Side-chain replacements in a minibinder against a bacterial YlxR family protein

Target, a bacterial YlxR family protein: MPTRTCVGCRRARPAGELVRLAASGGVLAVDRHGRLGGRGVYLCPDPSCVRAALRRRGLFSAALRRRVAVPDADTLVAAVVGGAEAAPRETTMPCGRAAGEK

Starting binder: MKFKNKKELKKFIKKQLKEEYGEAAKEGYWLIDEYIPEDDKEPSDEEIKDAIYDALSIAVRIRNGDEDYGDSEESKKIIEETTNEIFNLIKQ

A model of the two together, with the target as the first chain:
Amino acid sequence: MPTRTCVGCRRARPAGELVRLAASGGVLAVDRHGRLGGRGVYLCPDPSCVRAALRRRGLFSAALRRRVAVPDADTLVAAVVGGAEAAPRETTMPCGRAAGEK
Amino acid sequence: MKFKNKKELKKFIKKQLKEEYGEAAKEGYWLIDEYIPEDDKEPSDEEIKDAIYDALSIAVRIRNGDEDYGDSEESKKIIEETTNEIFNLIKQ
Repeated sequence: MPTRTCVGCRRARPAGELVRLAASGGVLAVDRHGRLGGRGVYLCPDPSCVRAALRRRGLFSAALRRRVAVPDADTLVAAVVGGAEAAPRETTMPCGRAAGEK
Repeated sequence: MKFKNKKELKKFIKKQLKEEYGEAAKEGYWLIDEYIPEDDKEPSDEEIKDAIYDALSIAVRIRNGDEDYGDSEESKKIIEETTNEIFNLIKQ
């Protein structure tokens, strides 16, 4: 099984346990299906790892060897972690959880 | 203090990376400048280690012909060992 190193915590883990990110249209994007071409970088699906990588300015562009726009921390955390954790929603409600709000 | 200023510190780091990885090391030089900016603040140990580690990771990937950033376990060990060696030289 191939191992990869999380760019945030720098621990080596099986690649299947990590989230791949790559450039898509000049923006850093999560690549869950390996369909984004070019270079990639890996993160644990863990907010602390995402934030650690974000503190190192320019790390993603350096690792990908091309300039990418990096989403804000909350957006990137949601994309990296949310795909693994945010499963309370089926498509039962098209706009998500708005019921019962004042 | 082993170095007069950040400029000499960064020169030392870049020189060490070039000795280890040749021209591939140059791809990480700008990251060292980003992590250790030219200002009056002393860089923290964490900033120094991060600069060394991340620049090495890029150089190793380029040397190995890897497209993805996500070093093998073997490369990770080399990067960690080399980072610690360079850091120890800085702190001695």

All structures and binding changes were computed by a predictive model, not measured.

Design 1. Changing binder aspartate 50 to tryptophan, serine 72 to leucine and glutamate 73 to tryptophan gave looser predicted binding than the start. Asp50, in helix 3, had formed a salt bridge with target Arg10, while loop residue Ser72 grazed target Thr3 and Glu73, in helix 4, lay against target Ala12. The variant could not be placed reliably and was dropped, the lost charge pair being one possible cause.

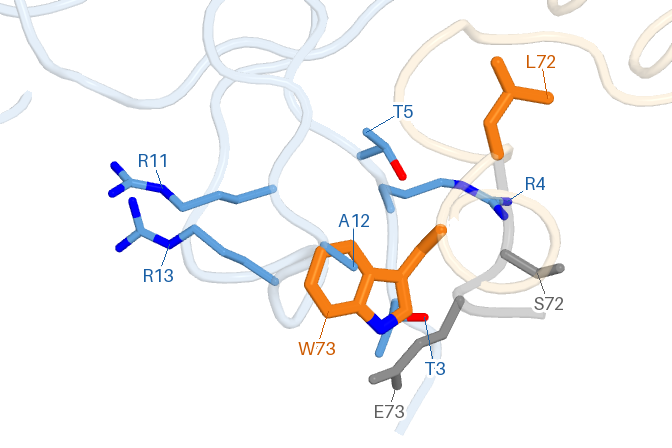
Glutamate 73 to tryptophan and serine 72 to leucine, overlaid on the earlier pose, with old side chains gray, new ones orange and target residues, including Thr3 and Ala12, blue. Only one of the repeated predictions is pictured each time, with dashes for its possible hydrogen bonds; some don't hold up in repeat predictions, and the text doesn't count them.

Design 2. The binder bearing glutamine 16 to arginine and glutamate 67 to valine was predicted to engage the target more tightly than the start. In the loop, Glu67 had only brushed target Arg39 and Gly40, whereas Val67 packed against Arg39, perhaps using its aliphatic stem. Position 16, in helix 1, made no lasting contact, though its contribution was not separated. Both replacements were kept.

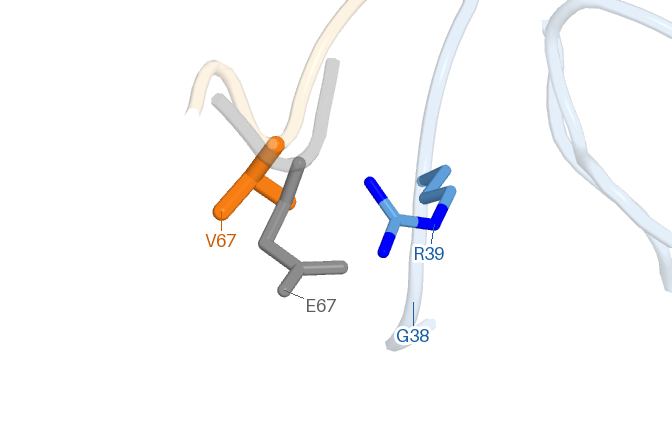
Glutamate 67 to valine beside target Gly38 and Arg39.

Design 3. With lysine 76 changed to arginine, predicted affinity stayed about level. This helix 4 residue kept its charge and settled against target Ala12, but some packing elsewhere was lost. Lys76 was retained.

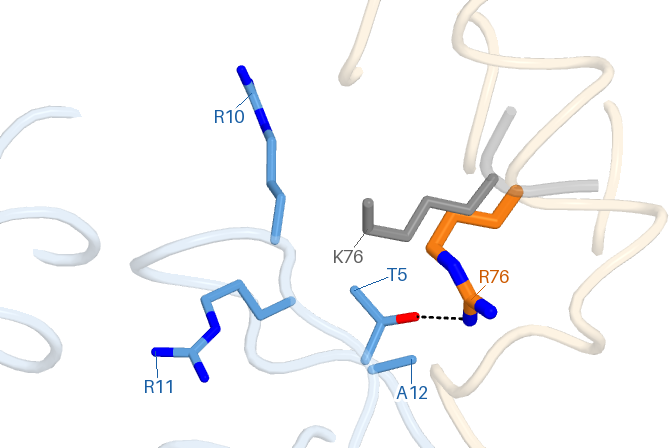
Lysine 76 to arginine near target Thr5, Arg10, Arg11 and Ala12.

Design 4. Changing glutamate 27 to leucine and aspartate 68 to leucine gave far looser predicted binding than the best design so far. Glu27, in helix 2, had scarcely reached target Arg65, but loop residue Asp68 had paired with target Arg20 and hydrogen-bonded to target Tyr42 and the Gly40 backbone. A leucine side chain can do neither, which may explain why no dependable complex emerged.

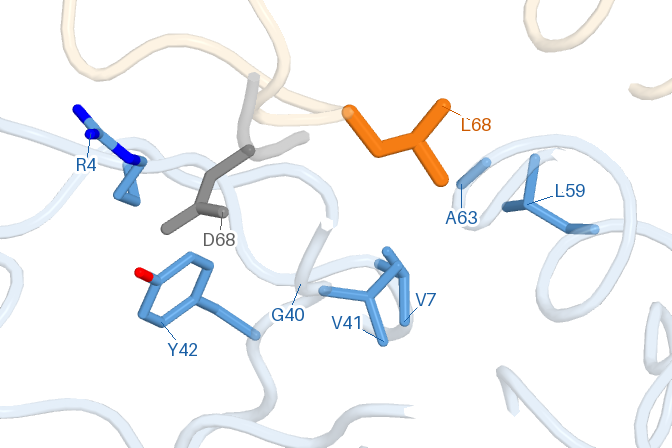
Aspartate 68 to leucine, overlaid on the earlier pose near target Arg4, Gly40 and Tyr42.

Design 5. The binder bearing aspartate 71 to glutamine and glutamate 73 to tryptophan was predicted to hold the target more tightly. Loop position 71 exchanged a backbone hydrogen bond to target Thr5 for packing against target Arg4. Trp73 covered target Thr3 and Ala12, where glutamate had only skimmed Ala12. Greater burial plausibly helped, and the pair was carried forward.

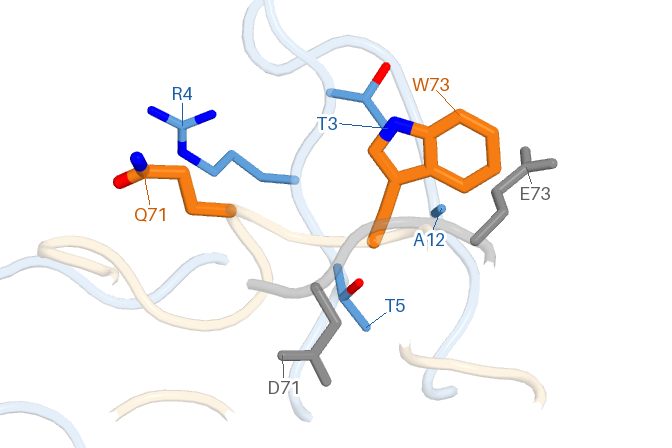
Aspartate 71 to glutamine and glutamate 73 to tryptophan near target Thr3, Arg4 and Ala12, with the old binder overlaid on the new pose.

Design 6. With leucine 31 changed to phenylalanine and glutamate 46 to glutamine, predicted affinity fell sharply. Leu31, in helix 2, had rested on target Gly58, Leu59 and Ala62, while Glu46, in helix 3, had no stable partner. The variant's placement was uncertain, possibly because a rigid ring fitted poorly in leucine's place.

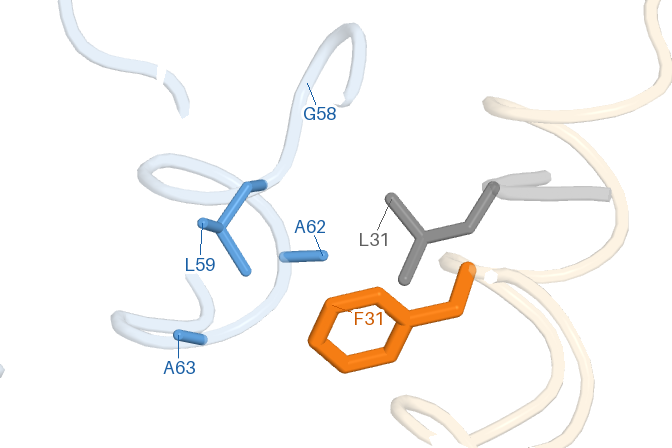
Leucine 31 to phenylalanine beside target Gly58, Leu59 and Ala62.

Design 7. Changing tryptophan 30 to tyrosine, aspartate 68 to leucine and glutamine 71 to aspartate made modelled binding far looser. Trp30, in helix 2, had covered target Gly58, Ser61 and Ala62, Asp68 had salt-bridged target Arg4 and Arg20, and Gln71 had leaned on that same Arg4. With no trustworthy complex, the loss could not be apportioned, although Leu68 was shared with design 4.

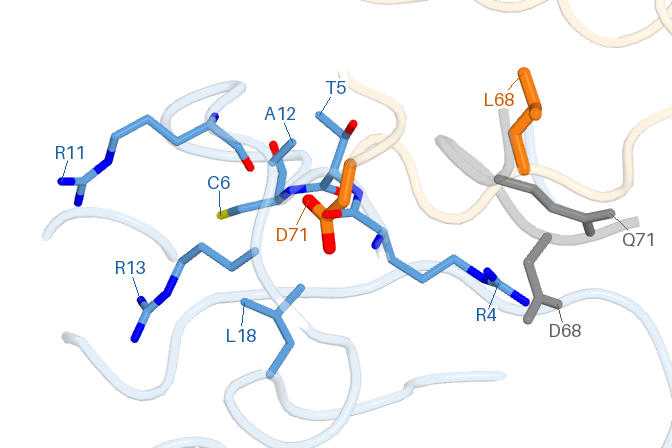
Aspartate 68 to leucine and glutamine 71 to aspartate, overlaid on the earlier pose near target Arg4, Thr5 and Ala12.

Design 8. The binder bearing leucine 31 to methionine was predicted to engage the target far less tightly. Met31 still reached target Leu59 and Ala62 but not Gly58. Elsewhere, contacts with target Arg56, Leu59 and Arg4 were lost, while new ones formed with Arg65 and Thr5. This lone replacement suggested that the site required leucine's shape as well as its hydrophobicity.

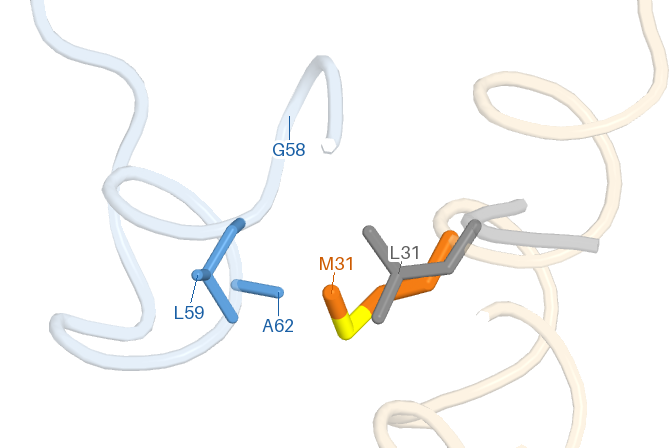
Leucine 31 to methionine beside target Gly58, Leu59 and Ala62.

Design 9. With glutamine 71 changed to isoleucine and tryptophan 73 to glutamate, expected affinity dropped steeply. The original pair had lain against target Thr3, Arg4 and Ala12, and the variant found no convincing position. Losing the broad indole ring or adding a branched residue to the loop could each have contributed.

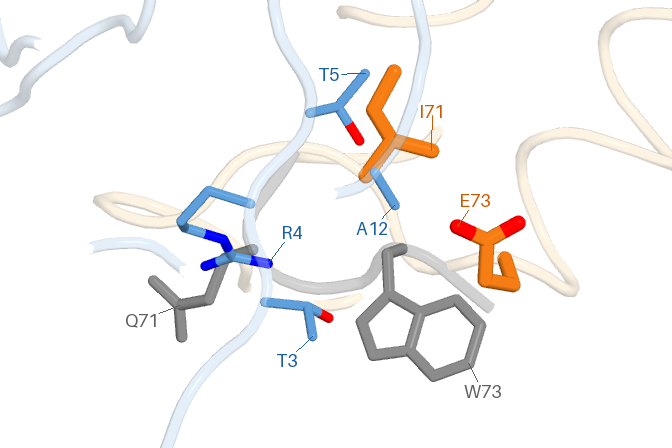
Tryptophan 73 to glutamate and glutamine 71 to isoleucine near target Thr3, Arg4 and Ala12.

Design 10. Changing glutamate 27 to threonine gave tighter predicted binding than the best design so far. Glu27 had made only glancing contact with target Arg65, and Thr27 made no persistent contact, so the interface did not explain the gain. Thr27 was kept.

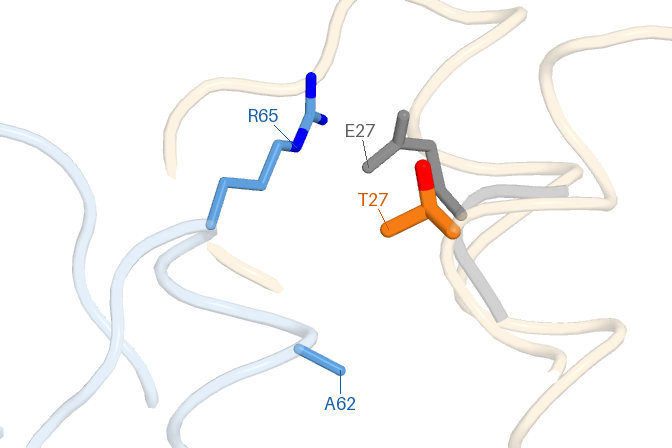
Glutamate 27 to threonine near target Ala62 and Arg65.

Design 11. The binder bearing aspartate 54 to glutamine, aspartate 68 to glutamate and glycine 70 to glutamine was predicted to bind far less tightly. Asp54, in helix 3, had formed salt bridges with target Arg10 and Arg56, which neutral glutamine cannot do. The longer Glu68 and a side chain at position 70, near target Thr3 to Thr5, may also have disturbed the loop, but no reliable structure distinguished these possibilities.

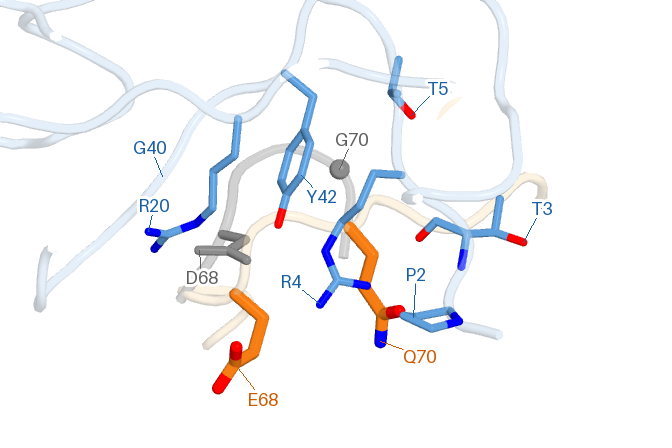
Aspartate 68 to glutamate and glycine 70 to glutamine, overlaid on the earlier pose near target Arg4, Arg20 and Tyr42.

Design 12. With arginine 61 changed to histidine, isoleucine 62 to valine and arginine 63 to glutamate, predicted affinity rose. Of these helix 3 residues, only Val62 touched the target steadily, at Arg65, as isoleucine had. Binder Glu34 gained a salt bridge to target Arg57 and binder Gly70 a backbone hydrogen bond to target Thr5, while some other contacts lapsed. Reduced positive charge may have suited the arginine-rich target. All three replacements were kept.

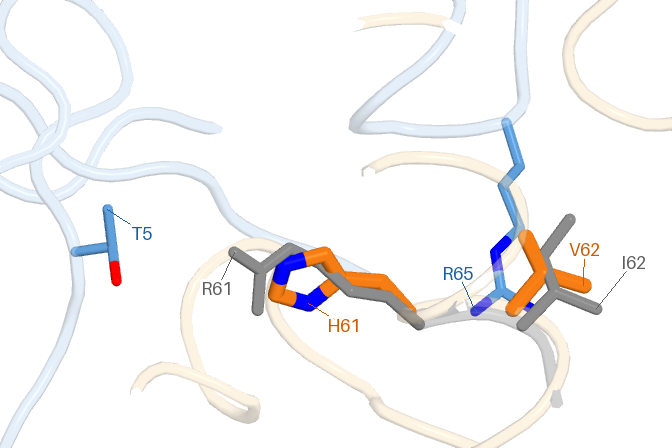
Arginine 61 to histidine and isoleucine 62 to valine near target Thr5 and Arg65.

Design 13. Changing histidine 61 to phenylalanine and tyrosine 69 to tryptophan made computed binding far looser. Phe61 merely grazed target Arg65. In the loop, Trp69 reached target Thr5 and Leu59 but lost tyrosine's contact with target Val41 and its backbone hydrogen bond with Gly40, suggesting that the larger ring displaced the loop.

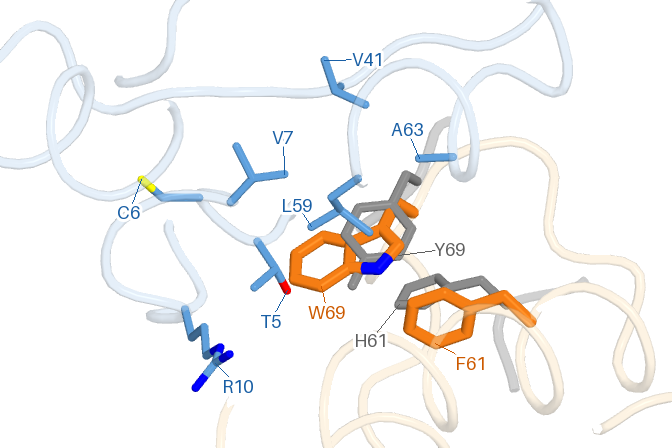
Tyrosine 69 to tryptophan and histidine 61 to phenylalanine near target Val7, Val41 and Ala63.

Design 14. The binder bearing leucine 31 to threonine and aspartate 54 to glutamine was predicted to hold the target far less tightly. Its position was unresolved. Both original residues had touched target Leu59, and the replacements probably sacrificed nonpolar packing there along with the salt bridges to target Arg10 and Arg56.

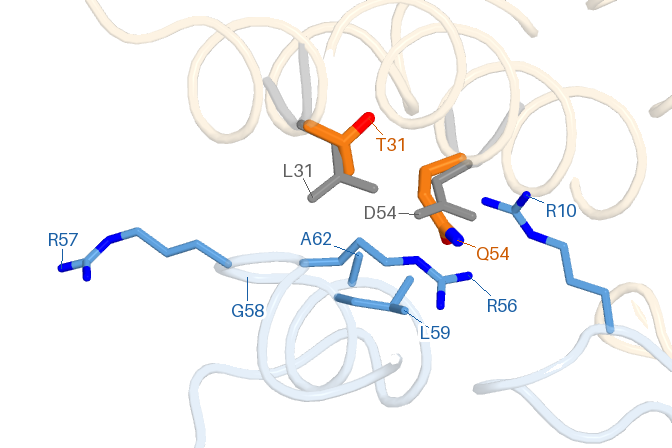
Aspartate 54 to glutamine and leucine 31 to threonine, overlaid on the earlier pose near target Arg10, Arg56 and Leu59.

Design 15. With leucine 31 and tryptophan 73 both changed to threonine, predicted affinity decreased greatly. Thr73 still met target Thr3 and Ala12, adding a hydrogen bond to Thr3 and contact with Arg4. Thr31, however, lost target Gly58 and Leu59 and hardly reached Ala62, making it the likelier, though unproven, cause.

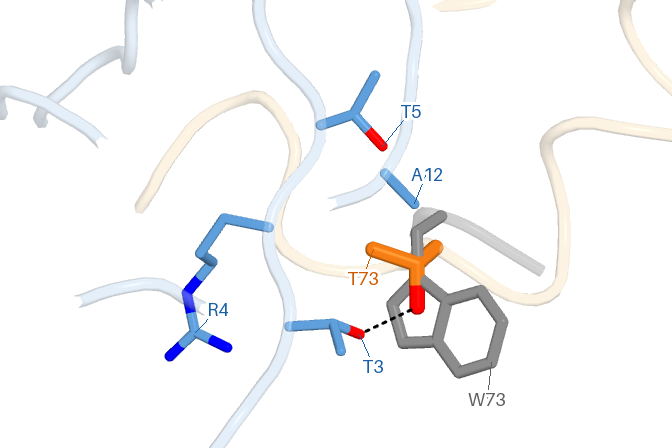
Tryptophan 73 to threonine beside target Thr3, Arg4 and Ala12.

Design 16. Changing tyrosine 53 to serine, isoleucine 58 to lysine and tyrosine 69 to tryptophan gave far looser predicted binding. In helix 3, Tyr53 had lain against target Arg10 and Ile58 against target Ala62 and Ala63. No credible complex formed. The missing ring, a charge facing nonpolar residues and the bulkier Trp69 were all plausible causes.

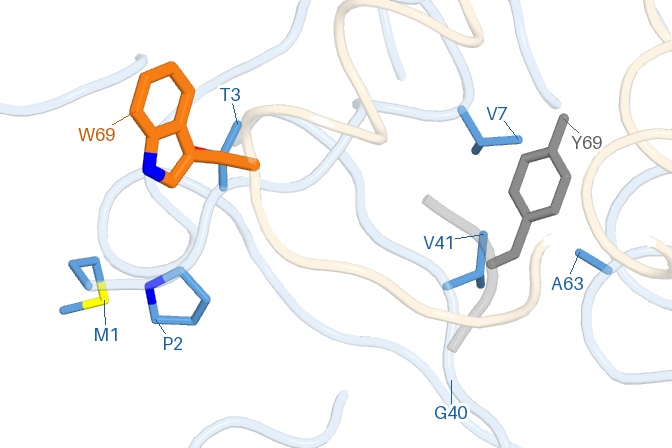
Tyrosine 69 to tryptophan, overlaid on the earlier pose near target Val7, Gly40 and Val41.

Design 17. The binder bearing leucine 31 to isoleucine and aspartate 68 to asparagine was predicted to engage the target far less tightly than the best design so far. Ile31 kept none of leucine's steady contacts. Asn68 made only a hydrogen bond to target Arg20 in place of the salt bridge, and no longer hydrogen-bonded to target Tyr42. Altered branching and lost charge may both have mattered.

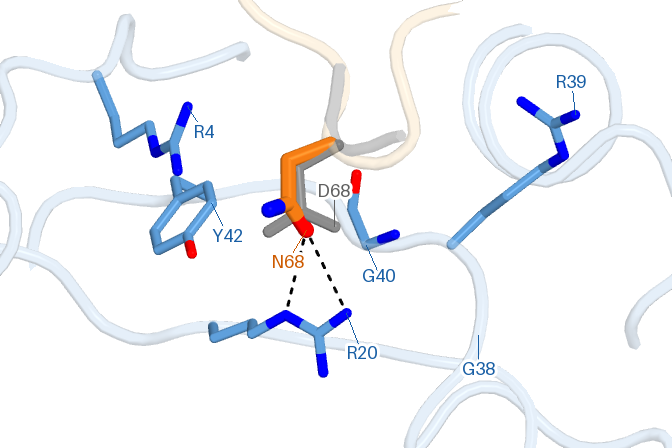
Aspartate 68 to asparagine among target Arg4, Arg20, Gly40 and Tyr42.

Design 12 was the best overall, with a confidently modelled interface and far stronger predicted binding than the start. It carried the new residues Arg16, Thr27, His61, Val62, Glu63, Val67, Gln71 and Trp73.

Final binder: MKFKNKKELKKFIKKRLKEEYGEAAKTGYWLIDEYIPEDDKEPSDEEIKDAIYDALSIAVHVENGDVDYGQSWESKKIIEETTNEIFNLIKQ

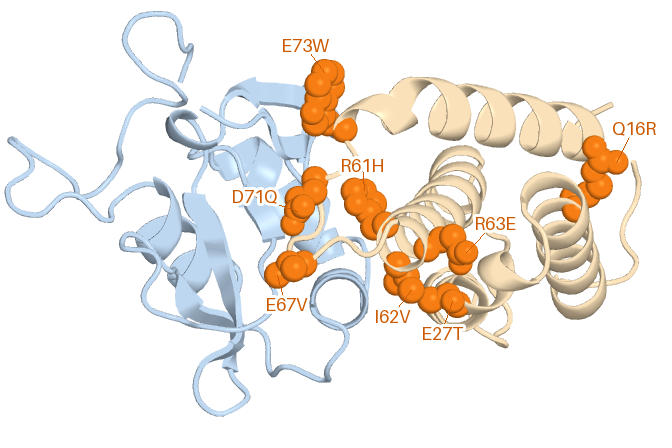
The final complex, with the target pale blue, the binder pale orange and side chains differing from the start as orange spheres.

Overall, the predictions favored closely fitted nonpolar side chains against the target's Gly58 to Ala63 segment, supplied by binder Trp30, Leu31 and Ile58. The evidence was firmest for Leu31, where methionine alone was very costly. They also favored acids facing the target's arginines: binder Asp50 and Asp54 at Arg10, Asp54 at Arg56, Glu34 at Arg57 and Asp68 at Arg20. In the binder's loop and helix 4, the preferred arrangement placed Tyr69 against target Val7, Val41 and Ala63, Gly70 along the target Thr5 backbone, and Gln71 with the bulky Trp73 over target Thr3, Arg4 and Ala12.

The predictions disfavored reshaping binder Leu31, replacing Asp68 even with glutamate or asparagine, neutralizing Asp54 and enlarging Tyr69, although the last three were tested only alongside other replacements. Predicted gains came from positions at or beyond the edge of the interface, with its central residues left intact.